# Side-chain swaps in a minibinder for dihydrouracil dehydrogenase

The target is dihydrouracil dehydrogenase (NAD(+)) from the Terrabacteria group, possibly a single domain of it.

Target sequence: MVEYITKEIKKKAAQPVSMKLTPNVTDITEIAKAAEAGGADALSLINTITGMRIDVKKRAFCVANKTGGLSGPAIKPVALRMVWQVCRAVNIPIIGMGGIQTAEDALEFIMAGAAAVAVGTANFRNPCAMPEIIGGLEKYMEENGIRDLKEIRGIVS

Starting binder: GGDSMEVSAKDAKDKEEAAKKRVKAFNDFMDAVAGIDVDYIEVDLDPETLTMIVELIDLSKQN

Predicted complex (target, then binder):
């Protein structure tokens, strides 16, 4: 179904298409391959992880639908692993996201193979997060003699 | 078992009908916004429910 829908989207859209992938699947590489086969121009991952909390004092679910999305720094190791796997499975550019708060976090995704990163929740909590991440990347590159992040993209395989 | 098999067969037919409905809705949406000049579109597709969220991304607005 993913391949079919992606093909139909690409037939209609004049613009480049990025498919955003959910981690809430058995094998994210099969979904990534299906989107690539459908003609996606890029993939971004991961969307939120489904989780739950129970209020033990109320003996009730903390959210009305019993489950909800998890985001923030706690999900970074999961997001990073999935980005690494997808980068090995497909050939289109990958945008890594999930739990990125620092330049070191962004470097992990780039070293795993991501072509770019997206920072979500850190921007809302710290309005200076993106400039600080960019600055930290520039400092890392200067200290390590790196002229282009492509030099270290996917270096961990 | 047998309950999971029956649900899977119904889910497959429901997914095919939902897929065609999502494509139609996407096509209608793209016709409605045909004059909008954006850099790319981002599609969030849930492969299990076939829920689709479409975002029009203009990178100039992210500066």
């Amino acid at each position: 179904m993913v391949e079919y829908i992606t093909k139909e989207i690409k037939k209609k859209a004049a613009q480049p298409v990025s498919m955003k992938l959910t981690p809430n699947v058995t094998d994210i590489t099969e979904i990534a391959k299906a989107a690539e086969a459908g003609g996606a121009d890029a993939l971004s991952l991961i969307n939120t992880i489904t989780g739950m909390r129970i209020d033990v004092k109320k003996r009730a679910f903390c959210v009305a639908n019993k489950t909800g999305g998890l985001s923030g720094p706690a999900i970074k190791p999961v997001a990073l692993r999935m980005v690494w796997q997808v980068c090995r499975a497909v050939n289109i550019p990958i945008i890594g996201m999930g739990g990125i708060q620092t330049a070191e976090d962004a470097l992990e995704f780039i070293m795993a193979g991501a072509a770019a990163v997206a920072v979500g929740t850190a921007n809302f909590r710290n309005p200076c997060a993106m400039p600080e991440i960019i600055g930290g990347l520039e400092k890392y590159m200067e200290e390590n003699g790196i002229r282009d992040l492509k030099e270290i993209r996917g270096i961990v395989s | 078992g047998g309950d999971s098999m029956e649900v899977s067969a119904k889910d497959a037919k429901d997914k095919e009908e939902a897929a065609k409905k999502r494509v139609k809705a996407f096509n209608d949406f793209m016709d409605a916004v045909a004059g909008i000049d954006v850099d790319y579109i981002e599609v969030d597709l849930d492969p299990e429910t076939l829920t689709m969220i479409v975002e029009l991304i203009d990178l100039s607005k992210q500066n």

Every structure and binding effect here is a computed, presumably reasonable guess, and none has been measured.

## The binder's helix and edge strand

What happens with Lys15Ile + Phe26Tyr + Glu42Pro? The binder's Lys15 grazes target Met1, its Phe26 rests on target Ile9 and Lys12, and its Glu42 lies against target Lys20 while hydrogen bonding to Ser44. Computed binding goes down, so the starting design remains the parent sequence. No reliable pose emerges. Proline may distort the strand that pairs with the target, though the three swaps cannot be separated.

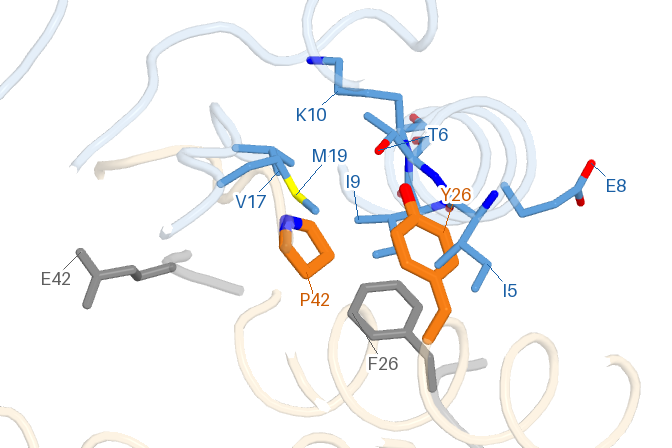
Glu42Pro and Phe26Tyr overlaid on the parent pose near target Ile9, Val17 and Met19, with old side chains gray, new ones orange and target residues blue. Throughout, dashed lines are the polar contacts of just the one model drawn; only those that persist from model to model count as bonds in the text.

How about Asp3Tyr + Glu42Val, which replaces that same glutamate and a loop residue with no lasting target contact? The pair is predicted to strengthen binding and enters the parent sequence. Val42 still touches target Lys20 but gives up the bond to Ser44, while Tyr3 makes no steady contact. Valine's preference for strands may help, although neither swap is tested alone.

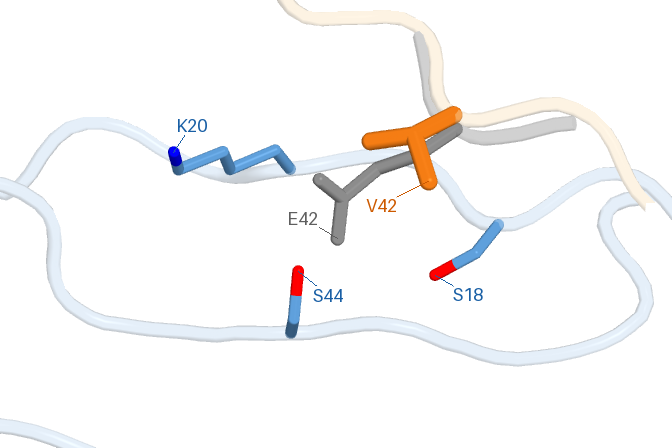
Glu42Val with target Ser18, Lys20 and Ser44.

What does Lys15Val do, given that the lysine only brushes target Met1? The predicted effect is positive, and the swap is kept. Val15 now sits against Met1, although the binder loses contacts with target Tyr4 and Ile31. A compact nonpolar group probably suits methionine better than a flexible, charged one.

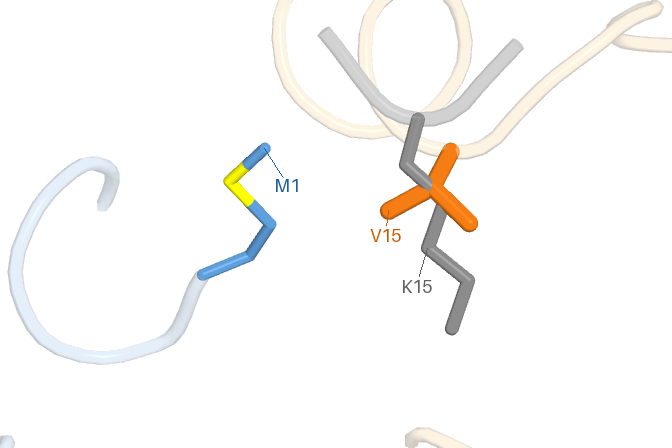
Lys15Val beside target Met1.

## Along the paired strands

What follows from Val43Gln + Leu45Glu? The binder's Val43 touches target Ile9 and Met19 and forms backbone hydrogen bonds with Ser18 and Lys20, while its Leu45 meets target Ile5 and Met19. Predicted binding falls sharply, and the pair is dropped. The complex has no dependable pose, probably because burying polar groups in this greasy patch strips them of water without supplying new partners.

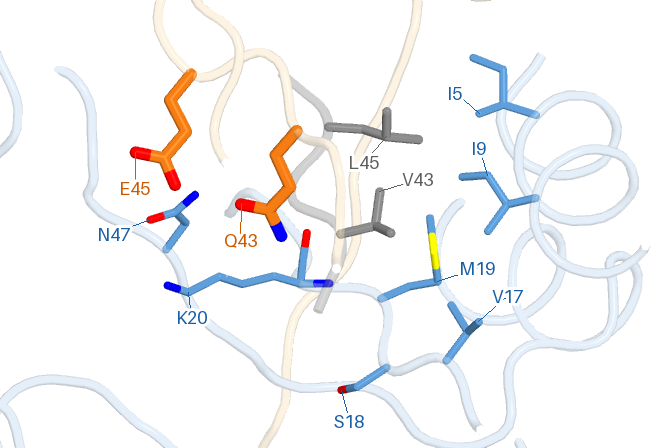
Val43Gln and Leu45Glu overlaid on the parent pose near target Ile5, Ile9 and Met19.

What about Tyr40Met, where the binder's ring lies on target Pro16? This variant is predicted to bind far more weakly and is set aside. Met40 still reaches Pro16, and contacts even appear elsewhere, with target Met1 and Ile31, so the contacts alone do not explain the loss. Aromatic rings stack well on proline, and a flexible chain may be a poor substitute.

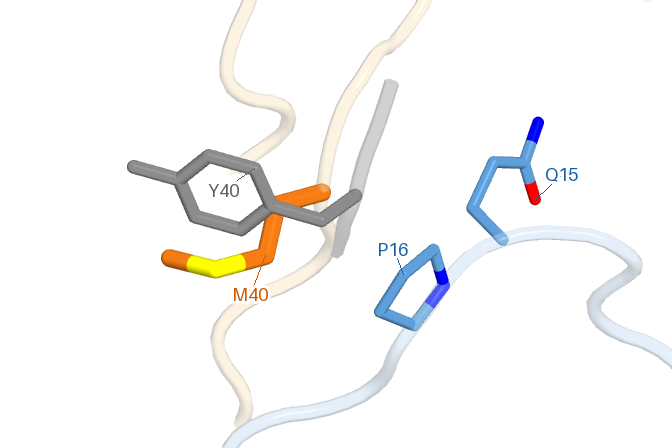
Tyr40Met with target Gln15 and Pro16.

How does Phe26Ala + Asn27Glu + Val43Glu fare? The binder's Phe26 and Val43 both touch target Ile9, while its Phe26 and Asn27 both touch target Lys12. Computed binding drops steeply, and the parent sequence stands. No trustworthy pose is found. Removing the ring and placing a charge beside Ile9 could each disrupt the nonpolar core.

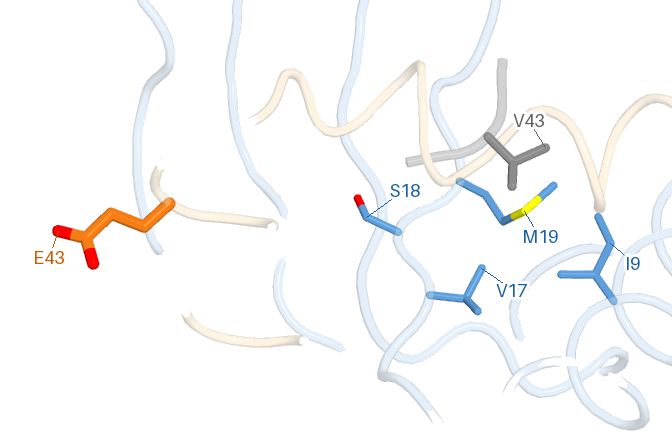
Val43Glu overlaid on the parent pose near target Ile9, Val17, Ser18 and Met19.

What would you expect from Arg22Leu + Ile41Leu + Val42Glu? The binder's Arg22 skims target Ile5, and its Val42 touches target Lys20. Its Ile41 contacts target Gln15 and makes backbone bonds with Pro16 and Ser18. Predicted binding is about unchanged, so nothing is carried forward. Leu22 settles on Ile5, Leu41 keeps its bonds and adds target Val17, and Glu42 stays against Lys20. The swaps may each matter little, or they may cancel.

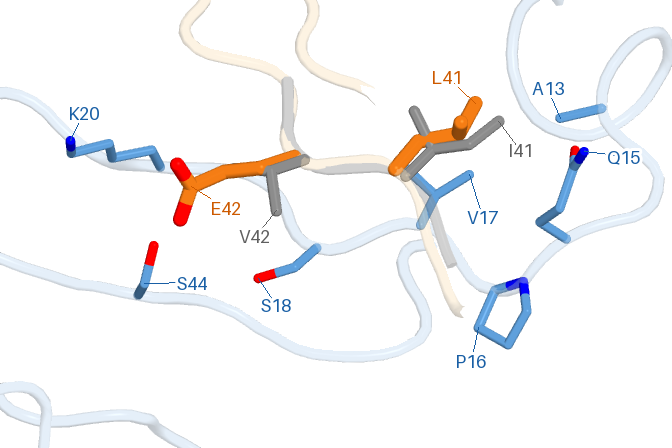
Ile41Leu and Val42Glu along target Gln15, Pro16, Val17, Ser18 and Lys20.

Where does Val23His + Asp44Leu lead? The binder's Val23 meets target Ile5 and Glu8, and its Asp44 lies against target Lys20 and hydrogen bonds to Asn47. The predicted effect is strongly negative, and both swaps are discarded. The pose becomes uncertain. Leucine cannot make aspartate's side-chain hydrogen bond, and histidine may crowd the target helix; either could be responsible.

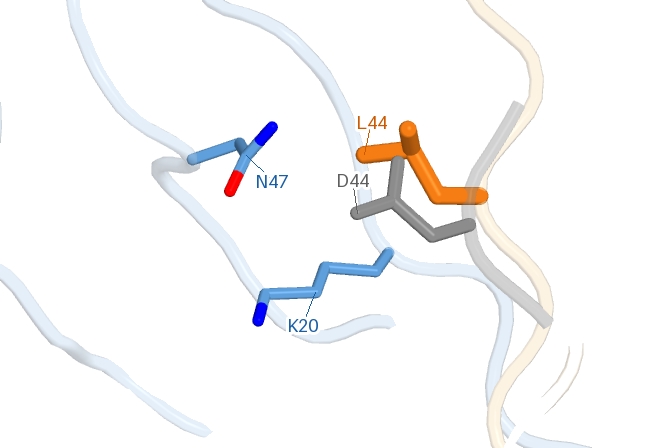
Asp44Leu with target Lys20 and Asn47.

What does Val43Ile do, adding one carbon where the binder meets target Ile9 and Met19? It is predicted to weaken binding greatly and is not kept. Ile43 retains both contacts and the backbone bonds, but the binder's Val23 loses target Ile5 while its Pro47 gains target Val25 and Ile31. The extra bulk may shift the binder, though these changes hardly explain so large an effect.

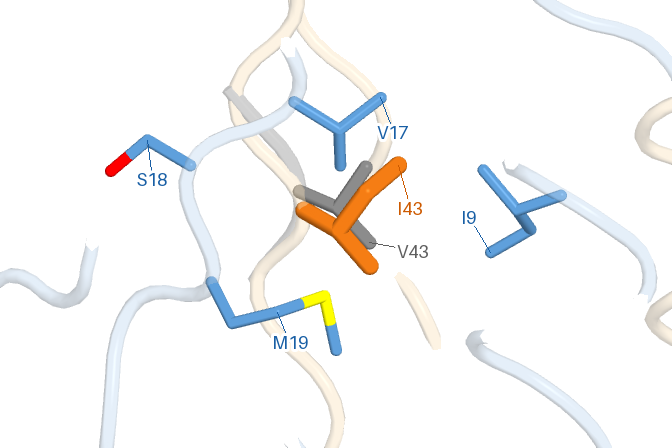
Val43Ile among target Ile9, Val17, Ser18 and Met19.

And Ile41Leu + Val42Glu + Val43Ile, which changes three neighbors spanning target Gln15 to Lys20? Computed binding holds roughly level, and the parent sequence stays. The backbone bonds persist, Glu42 forms a salt bridge with target Lys20, and the binder's Tyr40 regains target Ser18. Isoleucine at 43 is therefore tolerated in this company, perhaps because the salt bridge or the reshaped residue 41 offsets its cost.

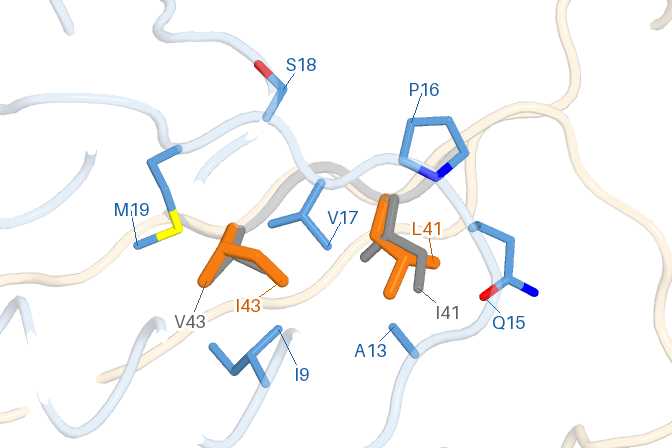
Val43Ile and Ile41Leu near target Ile9, Gln15, Val17 and Met19.

What comes of Ile41Thr, at the binder residue that touches target Gln15 and pairs with Pro16 and Ser18? Computed binding goes down a long way, and the swap is rejected. No convincing pose remains. Threonine branches like isoleucine and has the same backbone groups, so the likely problem is its smaller, more polar side chain. That fits leucine being tolerated in earlier rounds.

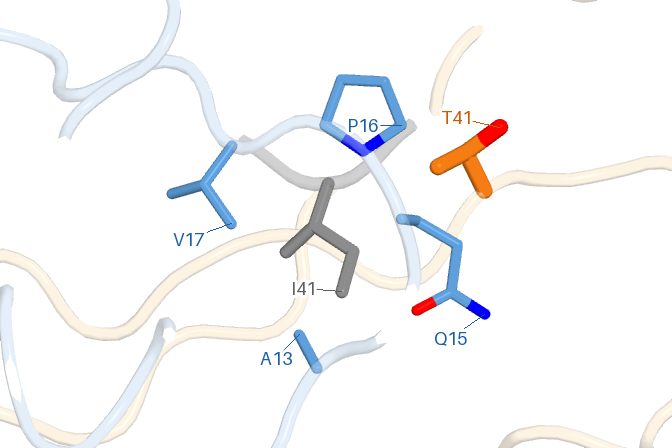
Ile41Thr overlaid on the parent pose near target Ala13, Gln15, Pro16 and Val17.

## Around the target's N-terminal helix

What is the effect of Arg22Leu + Val33Ala + Ser60Asp? Of these binder residues, Arg22 lightly touches target Ile5, and the others have no regular target contact. The variant is predicted to bind more tightly and becomes the parent sequence. Leu22 lies against Ile5, while Ala33 and Asp60 stay off the interface. The binder's Pro47 gains target Val2, and its Leu50 gains target Met1 as its Ala19 loses it. Better nonpolar packing is plausible, but Leu22 also appeared in a neutral round and cannot take sole credit.

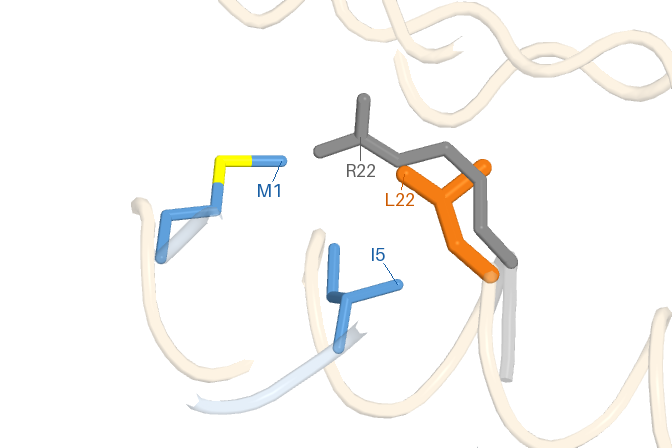
Arg22Leu with target Met1 and Ile5.

How does the target respond to Leu22Phe + Phe26Leu + Leu50Met? In order, the old residues touch target Ile5, Ile9 with Lys12, and Met1. The combination is predicted to weaken binding and is left behind. Phe22 reaches target Met1 as well as Ile5, Leu26 trades Lys12 for Glu8, and Met50 only grazes Met1. The binder's Ala19 and Val23 both lose target Ile5, suggesting that the redistributed bulk fits the helix less well.

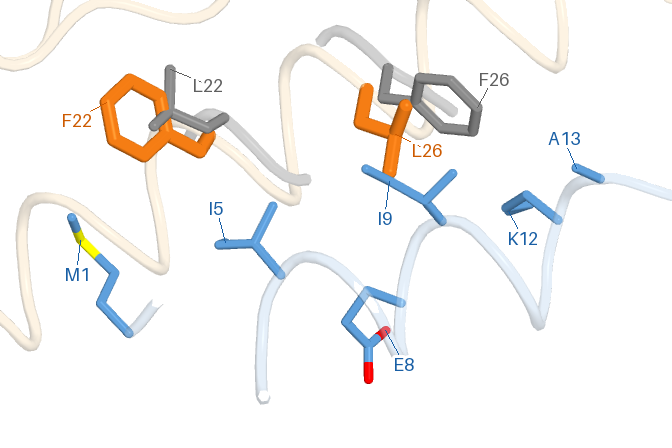
Phe26Leu and Leu22Phe facing target Met1, Ile5, Glu8, Ile9 and Lys12.

What about Ile41Leu + Leu45Phe, where the isoleucine touches target Gln15 and the leucine covers target Val2, Ile5 and Met19? Predicted binding barely moves, so the parent sequence is retained. Leu41 adds target Ala13, and Phe45 exchanges Met19 for Met1, while the binder's Ala19 and Val23 again lose Ile5. Gains and losses may balance.

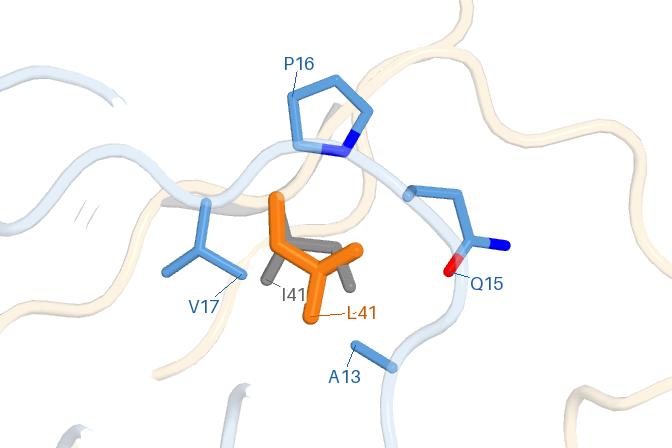
Ile41Leu beside target Ala13, Gln15, Pro16 and Val17.

What happens with Val15His + Leu45Thr + Pro47Arg? The binder's Val15 touches target Met1, its Pro47 touches target Val2, and its Leu45 fills the same nonpolar patch as before. The predicted effect is large and negative, and none is kept. His15 holds on to Met1, and Arg47 hydrogen bonds to the backbone of target Asn24, but Thr45 only skims its neighbors. One new bond probably cannot repay the lost packing.

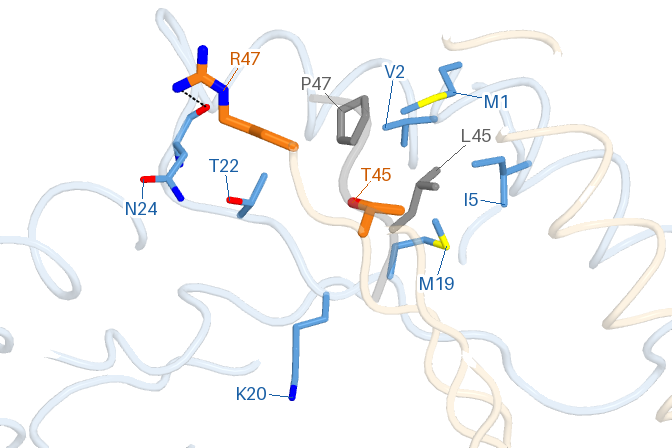
Leu45Thr and Pro47Arg near target Val2, Ile5, Met19 and Asn24.

Does Leu50Ile alter matters, with the leucine resting on target Met1? Computed binding stays essentially the same, and the parent sequence is unchanged. Ile50 has no persistent target contact, which suggests that this peripheral touch contributes little.

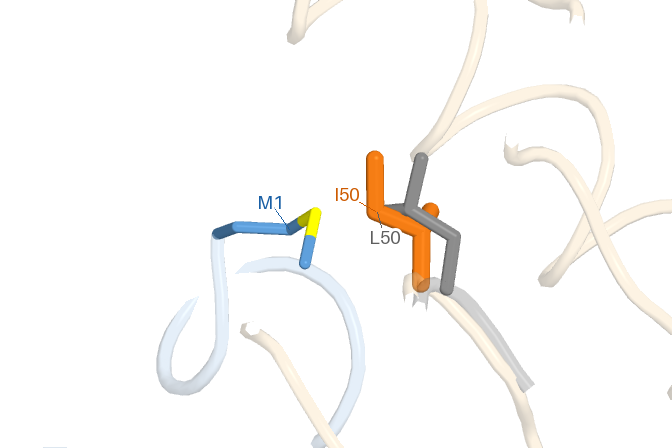
Leu50Ile near target Met1.

## What the target favors

The best design carries Asp3Tyr + Lys15Val + Arg22Leu + Val33Ala + Glu42Val + Ser60Asp. It has a confidently modelled interface and is predicted to bind far more tightly than the starting binder.

Best design: GGYSMEVSAKDAKDVEEAAKKLVKAFNDFMDAAAGIDVDYIVVDLDPETLTMIVELIDLDKQN

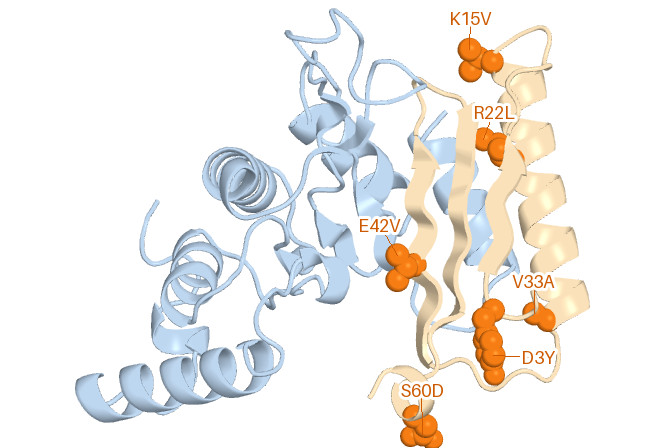
The whole final complex, with the target pale blue, the binder pale orange and side chains that differ from the start as orange spheres.

The predictions favor a binder strand whose residues 41 and 43 pair with the backbone of target Pro16, Ser18 and Lys20. Along it, they prefer tyrosine at 40, isoleucine or leucine at 41, valine at 43 and a large nonpolar residue at 45. Isoleucine at 43 is tolerated only alongside neighboring swaps. Position 42 accepts valine or glutamate, and Asp44 supplies a hydrogen bond to target Asn47.

On the binder's helix, the predictions favor Val15 against target Met1 and, less certainly, Leu22 and Val23 on Ile5 and Phe26 on Ile9 and Lys12. The binder's Asp31 forms a salt bridge with target Lys12, but no round tests it.

The clearest things to avoid are methionine at 40 and threonine at 41. Combined swaps also argue against polar residues at 43 and 45, proline at 42 and a smaller side chain at 26.